The binder covers a largely helical patch of an archaeal universal stress protein, where exposed hydrophobic side chains lie among charged ones, with a strand and a loop at the edges.

Target sequence: MQSYISDLMYKRILVAMDSSDLAKKALSKAINLAKLTNSEIYVVNVIKKENPHTTAQAEEIMSDAKEYAEAQGMGVETFIKTGESPDEIVFLAMDKKVDLIVLGSRGETGVRRILIGSTAQEVIRFARCSVLVVK

The binder is a nanobody, numbered sequentially along its chain rather than by an antibody scheme. Starting sequence: DVQLVESGGGLVQAGGSLGLSCAASGTIYDDAFMGWYRQAPGKQREMVATSLSPDRTLYADSAKGRFTISRDNAKNTVYLQMNSLKPEDTAVYYCNYSYLSGSGEVDDYWGQGTQVTVSS

Co-folded model of the target and the binder:
Amino acid sequence: MQSYISDLMYKRILVAMDSSDLAKKALSKAINLAKLTNSEIYVVNVIKKENPHTTAQAEEIMSDAKEYAEAQGMGVETFIKTGESPDEIVFLAMDKKVDLIVLGSRGETGVRRILIGSTAQEVIRFARCSVLVVK
Amino acid sequence: DVQLVESGGGLVQAGGSLGLSCAASGTIYDDAFMGWYRQAPGKQREMVATSLSPDRTLYADSAKGRFTISRDNAKNTVYLQMNSLKPEDTAVYYCNYSYLSGSGEVDDYWGQGTQVTVSS
Repeated sequence: MQSYISDLMYKRILVAMDSSDLAKKALSKAINLAKLTNSEIYVVNVIKKENPHTTAQAEEIMSDAKEYAEAQGMGVETFIKTGESPDEIVFLAMDKKVDLIVLGSRGETGVRRILIGSTAQEVIRFARCSVLVVK
Repeated sequence: DVQLVESGGGLVQAGGSLGLSCAASGTIYDDAFMGWYRQAPGKQREMVATSLSPDRTLYADSAKGRFTISRDNAKNTVYLQMNSLKPEDTAVYYCNYSYLSGSGEVDDYWGQGTQVTVSS
């Protein structure tokens, strides 16, 4: 039974991270899932305009993600990319043959709090694998 | 049931330019990804540029600012304009057609490849 479940589950998970609480929740959910399926975890932060400040922020986000995962008994591989967030996320997912992308949603626009932010919408549109949006 | 024919490869001096084309035939969908991968001797095949749709493209970091992918759905053809070529760009370039089925499986089709050689 365990081998059947393992064959049906994700093997390579990509988490898109910024400093938001939703991104941290997304990482937590991905780690919990990866423990069940013995999955590899990749973590990406995308910088729109590269400079010393944005680079330092990205390095801190990746360091915090690594520390959090290690405290849970999991290793992660981290990536810092420069460009448009949905494009870089989809590219990395294709390049690493990721079978699940995990990211937080943006549920704050207007009077409705269930709206999905533009990055999540575009990742869902163009991803060639499953996408888990964490609310 | 998709066949791909690349053309446009060749020998060029560093700093030069070269245009590649790939004509697709068979069962063609407008929302399929069409793109270019390359493989240098002793290295794994890597993505260079991919057209996700007529107006959305992705580029590898190594291609940004130098290569331009374009797509003509009426001709089922994808193009790669390569400028400011470097010896590191020497590789066999493969056209890729990639379609995500309703069941979630990815169907990949590949051309036979065209050699690009950039002399120093």

All structures and outcomes here are computed, with none measured in an assay. Each variant carries substitutions in the binder and is compared with the incumbent, the best design so far.

## Variant 1

True or false: changing tyrosine 59 to asparagine would outperform the starting design?

Prediction: False, the two would tie. Either side chain at this CDR2 position only grazes target Phe91, so the ring seems to contribute little. The incumbent stays.

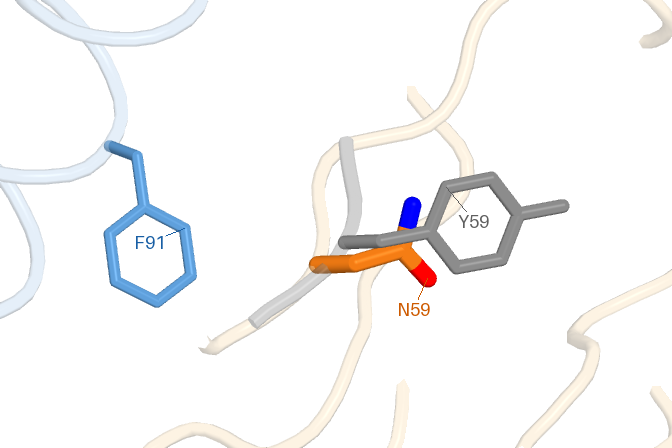
Tyrosine 59 to asparagine near Phe91, with the old side chain gray, the new one orange and target residues blue. The close-ups each come from a single predicted structure, whose polar contacts are dashed; some don't hold up in repeat predictions, and the text doesn't count them.

## Variant 2

Would serine 98 to asparagine hurt binding?

Prediction: No, it should help. In CDR3, Ser98 hydrogen-bonds to target Arg128 through its backbone. Asn98 keeps that bond and adds another, plausibly because its longer amide side chain can reach the arginine. This becomes the incumbent.

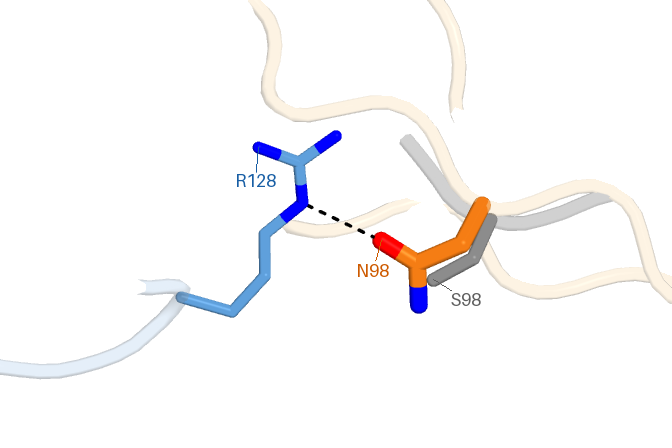
Serine 98 to asparagine beside target Arg128.

## Variant 3

Does binding rise after changing leucine 100 to lysine?

Prediction: No, it stays flat. Both CDR3 side chains rest against target Arg128, and lysine adds hydrogen bonds to the target backbone at Ile124 and Ala127. Binder Arg56 meanwhile loses contact with target Phe126, perhaps offsetting the gain. Leucine stays.

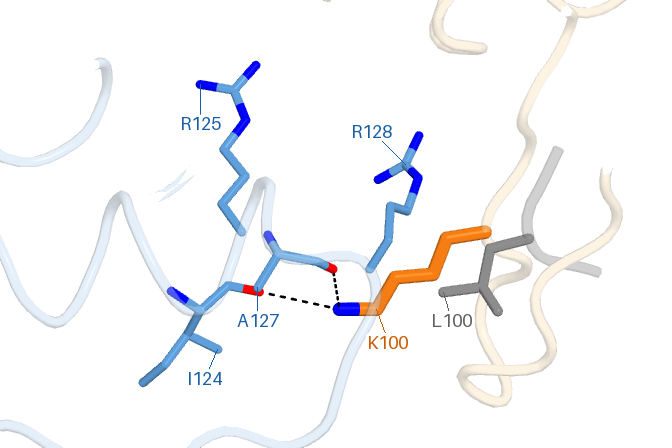
Leucine 100 to lysine with target Ile124, Ala127 and Arg128.

## Variant 4

Does combining phenylalanine 33 to tyrosine, arginine 56 to asparagine and leucine 58 to aspartate help or harm?

Prediction: It harms greatly, and the model finds no reliable pose. In the incumbent, CDR1's Phe33 lies against target Met94, Phe126 and Arg128. In CDR2, Arg56 forms salt bridges with target Asp87 and Glu122, while Leu58 touches target Asp87 and Phe91. Losing those bridges and placing an acid near Asp87 could both be costly, but neither is isolated. The set is dropped.

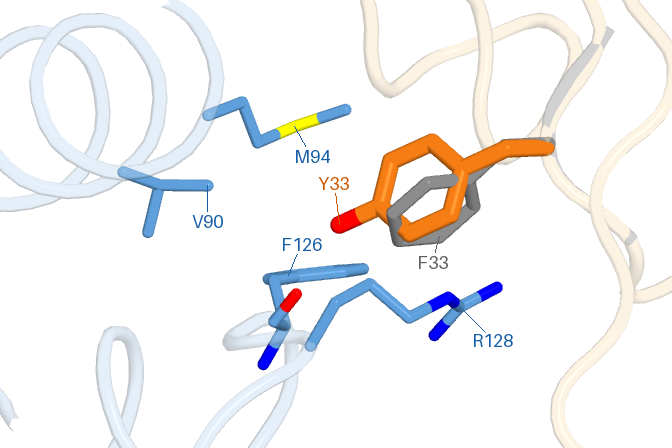
Phenylalanine 33 to tyrosine, laid onto the earlier pose, near target Met94, Phe126 and Arg128.

## Variant 5

True or false: arginine 56 to glutamine, leucine 100 to valine and valine 106 to threonine would together beat the incumbent?

Prediction: False, they would underperform. The binder adopts a different pose. Gln56 hydrogen-bonds to the backbone of target Val131, while Val100 and Thr106 leave target Arg128 for target Lys25, Ser28, Lys29 and Asn32. Losing Arg56's salt bridges may release the original pose, though three changes share the result. None is kept.

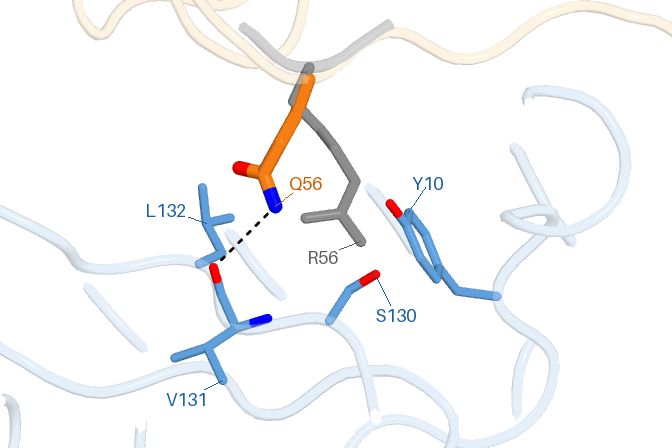
Arginine 56 to glutamine, with the old binder laid onto the new pose, near target Val131.

## Variant 6

Would tyrosine 99 to leucine weaken binding?

Prediction: No, likely no real effect. This CDR3 residue only brushes target Arg128 in either form. Tyrosine stays.

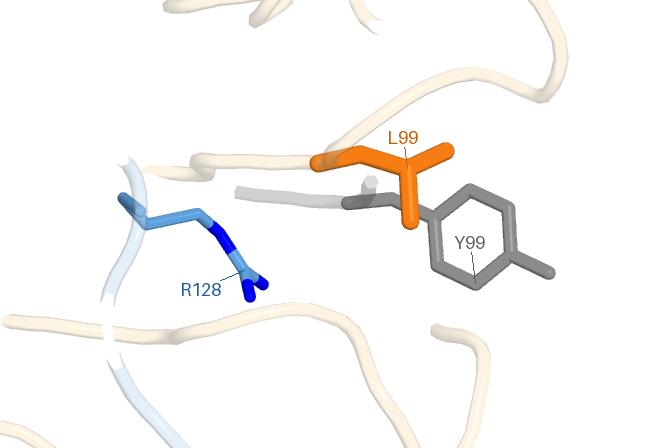
Tyrosine 99 to leucine near target Arg128.

## Variant 7

Does binding rise with aspartate 31 to arginine, phenylalanine 33 to tryptophan and leucine 58 to glycine?

Prediction: No, it falls steeply, leaving no trustworthy pose. Arg31 puts positive charge where CDR1 grazed target Arg128, tryptophan may crowd the site Phe33 filled, and glycine removes the side chain that met target Phe91. Any of these could contribute, and all are discarded.

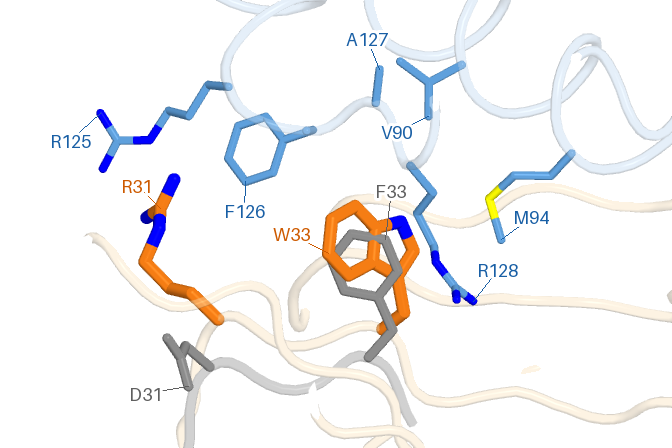
Phenylalanine 33 to tryptophan and aspartate 31 to arginine near target Met94, Phe126 and Arg128.

## Variant 8

Does phenylalanine 33 to tyrosine, on its own, help or harm?

Prediction: It helps. The ring still meets target Met94 and Arg128, and now there are hydrogen bonds to Arg128 and the backbone of target Phe126, presumably through the added hydroxyl. Binder framework residue Met47 also gains contact with target Asp95. This becomes the incumbent, and suggests that variant 4 suffered from its CDR2 substitutions.

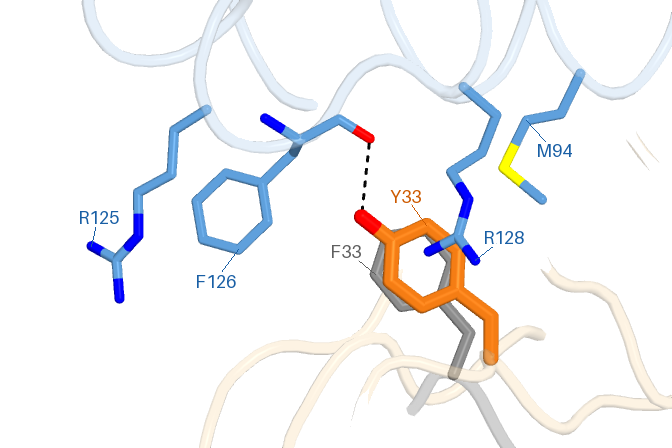
Phenylalanine 33 to tyrosine among target Met94, Phe126 and Arg128.

## Variant 9

True or false: tyrosine 33 to glutamine, threonine 50 to leucine and tyrosine 59 to methionine would together outperform the incumbent?

Prediction: False, they would underperform. Gln33 retains the hydrogen bonds but loses target Met94, which CDR2's Leu50 now touches. Met59 stays peripheral, and binder framework contacts with target Asp95 and Thr82 disappear. Hydrogen bonds may not suffice without the ring, although its loss is not isolated. The incumbent stands.

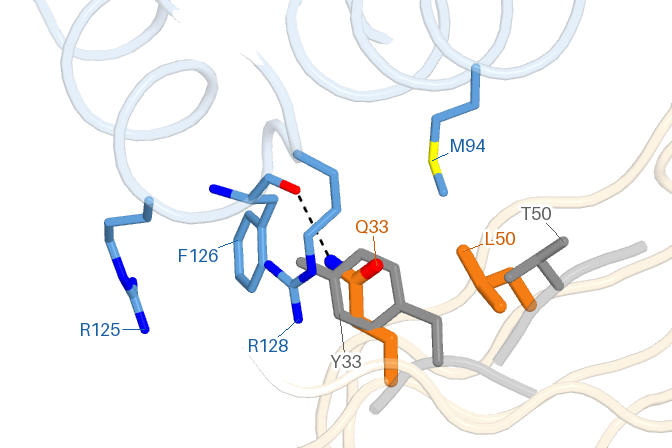
Tyrosine 33 to glutamine and threonine 50 to leucine near target Met94, Phe126 and Arg128.

## Variant 10

Would isoleucine 28 to valine, serine 53 to threonine and leucine 100 to lysine together hurt binding?

Prediction: No, they should help. Position 28 in CDR1 remains without lasting target contact, Thr53 in CDR2 newly brushes target Phe126, and Lys100 lies against target Arg128 as leucine did. These small differences do not explain the gain, and lysine alone tied earlier. All three enter the new incumbent.

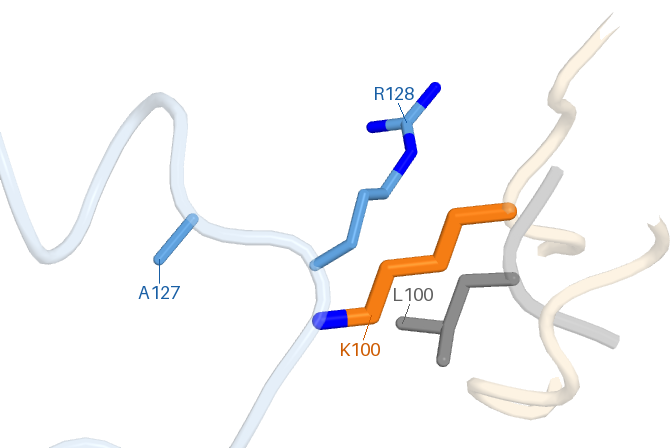
Leucine 100 to lysine beside target Ala127 and Arg128.

## Variant 11

Does binding rise after changing tyrosine 99 to leucine in this incumbent?

Prediction: No, it stays level. Position 99 again only grazes target Arg128. That arginine gains a hydrogen bond from binder Asp31's backbone and loses packing with binder Asn98. Tyrosine is retained.

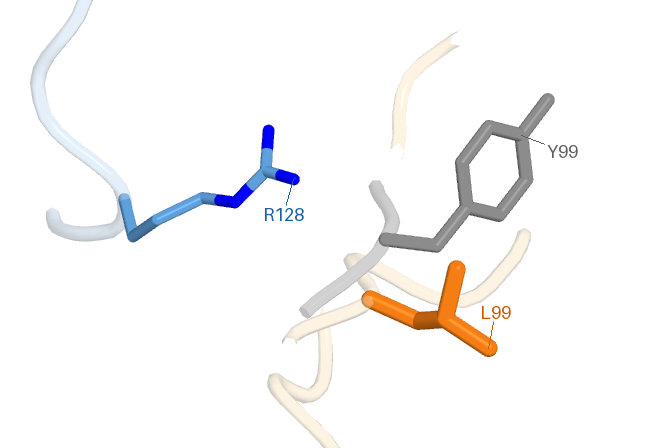
Tyrosine 99 to leucine beside target Arg128.

## Variant 12

Does leucine 58 to glycine help or harm?

Prediction: It harms. Leucine covers target Asp87, Val90 and Phe91, whereas glycine scarcely reaches Phe91. Binder Thr50 and Leu52 pick up contact with that ring, but binder Ala60 loses it. The patch appears to need leucine's hydrophobic bulk, and leucine stays.

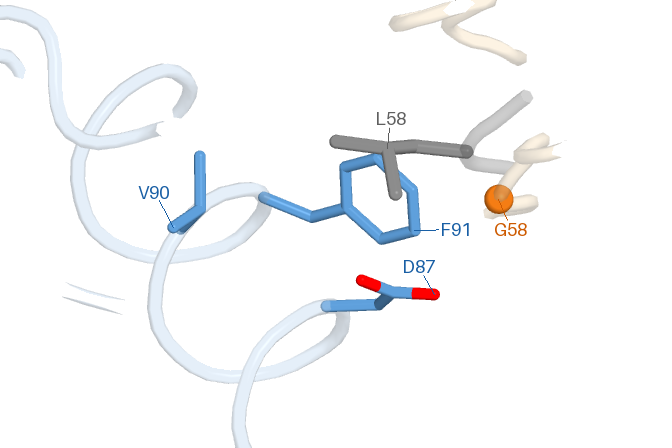
Leucine 58 to glycine over target Asp87, Val90 and Phe91.

## Variant 13

True or false: tyrosine 33 to aspartate, arginine 56 to glycine and asparagine 98 to aspartate would together beat the incumbent?

Prediction: False, they would fall far behind. Asp33 forms a salt bridge with target Arg128 but gives up the ring's packing. Gly56 loses the bridges to target Asp87 and Glu122, and Asp98 makes no lasting contact. Attraction to the target's arginines apparently cannot repay these combined losses. The set is rejected.

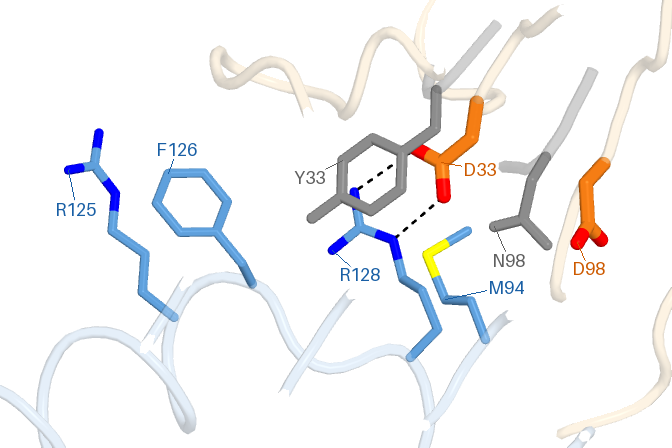
Tyrosine 33 to aspartate and asparagine 98 to aspartate near target Met94, Phe126 and Arg128.

## Variant 14

Would aspartate 107 to threonine hurt binding?

Prediction: No, it should make little difference. Neither side chain at this CDR3 position holds contact with the target, though binder Asn98 loses some packing against target Arg128. Aspartate stays.

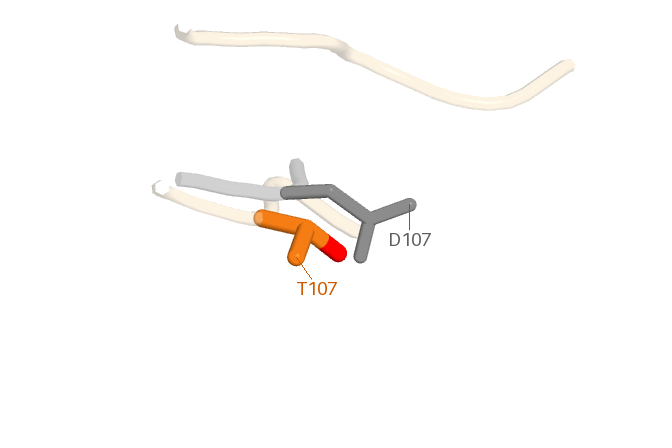
Aspartate 107 to threonine, with no target residue close enough to draw.

## Variant 15

Does binding rise after changing leucine 52 to arginine?

Prediction: No, it falls sharply. Leu52 in CDR2 rests on target Phe126. Arginine keeps that contact and forms a salt bridge with target Glu122, but sits near the like charge of target Arg125. The pose shifts, taking binder Tyr33 from target Met94 and Arg128 toward target Asp87. The new bridge seems a poor trade for that arrangement, so leucine stays.

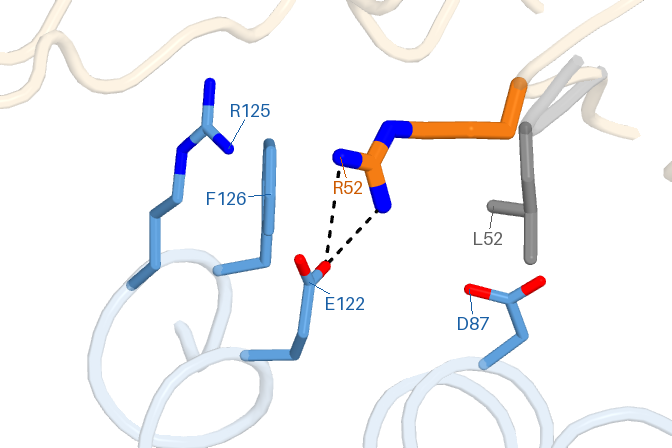
Leucine 52 to arginine, with the old binder laid onto the new pose, near target Glu122, Arg125 and Phe126.

## Variant 16

Does combining tyrosine 33 to threonine, threonine 53 to aspartate and leucine 58 to arginine help or harm?

Prediction: It harms severely, with no dependable pose. Thr33 lacks the ring that covered target Met94, Asp53 brings charge near target Phe126, and Arg58 brings charge to target Val90 and Phe91. Disturbing several hydrophobic contacts at once is a likely cause. None is carried forward.

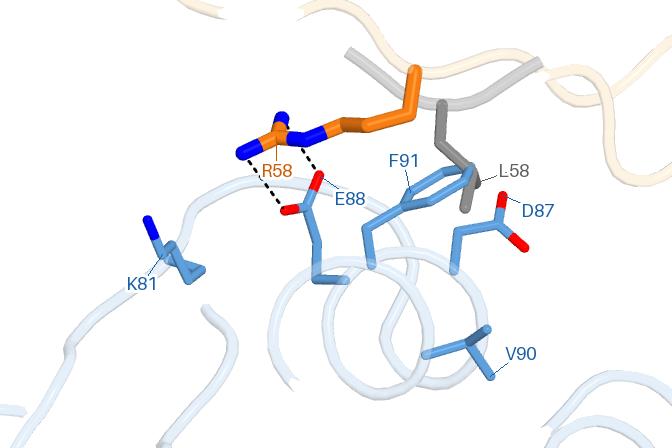
Leucine 58 to arginine near target Asp87, Val90 and Phe91.

## Variant 17

True or false: alanine 32 to arginine, leucine 52 to valine and tyrosine 99 to leucine would together outperform the incumbent?

Prediction: False, they would do far worse. Arg32 in CDR1 lands near the positive target Arg125, Val52 still touches target Phe126, and Leu99 loses its faint contact with target Arg128. The pose shifts, again pulling binder Tyr33 toward target Asp87. Leu99 was neutral alone, so suspicion falls on the other two. The incumbent stays.

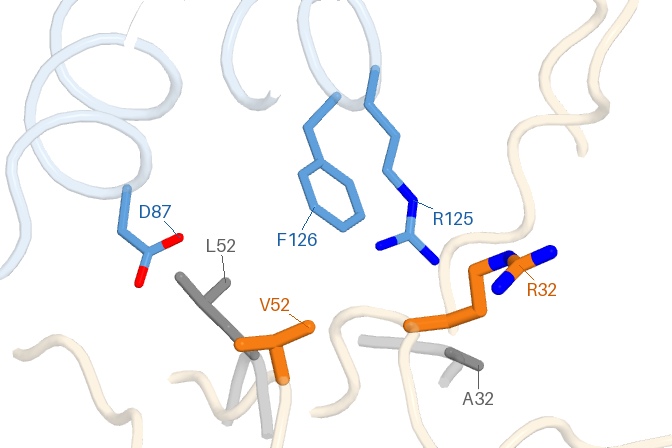
Leucine 52 to valine and alanine 32 to arginine, with the old binder laid onto the new pose, near target Arg125 and Phe126.

## The final design

The best overall is variant 10, which carries Val28, Tyr33, Thr53, Asn98 and Lys100. It has a confidently modelled interface and is predicted to bind far better than the start.

Final sequence: DVQLVESGGGLVQAGGSLGLSCAASGTVYDDAYMGWYRQAPGKQREMVATSLTPDRTLYADSAKGRFTISRDNAKNTVYLQMNSLKPEDTAVYYCNYNYKSGSGEVDDYWGQGTQVTVSS

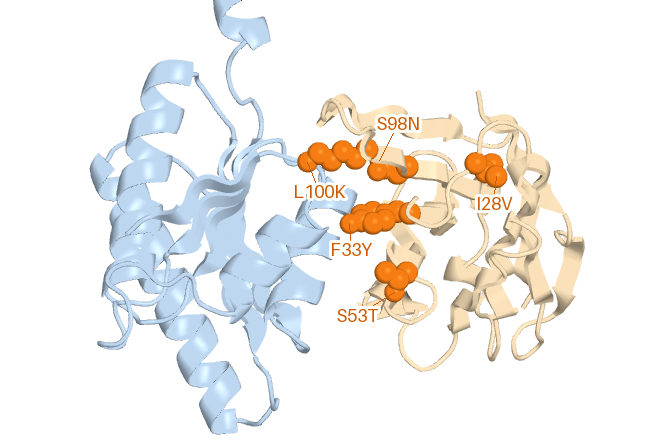
The final complex, with the target pale blue, the binder pale orange and side chains that differ from the start as orange spheres.

## What does this target want?

The predictions favor a binder that both packs against and hydrogen-bonds to target Arg128. Tyrosine at binder position 33 does this while covering target Met94 and Phe126, and asparagine at 98 adds a hydrogen bond. Position 100 accepts leucine or lysine, while 59, 99 and 107 tolerate the substitutions tried alone.

In CDR2, the predictions favor leucine at 52 against target Phe126 and leucine at 58 over target Val90 and Phe91. Arginine at 56, bridging target Asp87 and Glu122, also looks worth keeping, though it is only ever replaced alongside other residues. The binder's framework completes the interface with untested contacts: Met47 and Ala60 on target Phe91, and salt bridges from Asp61 and Lys64 to target Lys81 and Glu88, respectively.

The predictions argue against stripping the side chain from 58, placing arginine at 52 and, less directly, removing the ring at 33. New salt bridges do not pay when they come at the expense of that packing.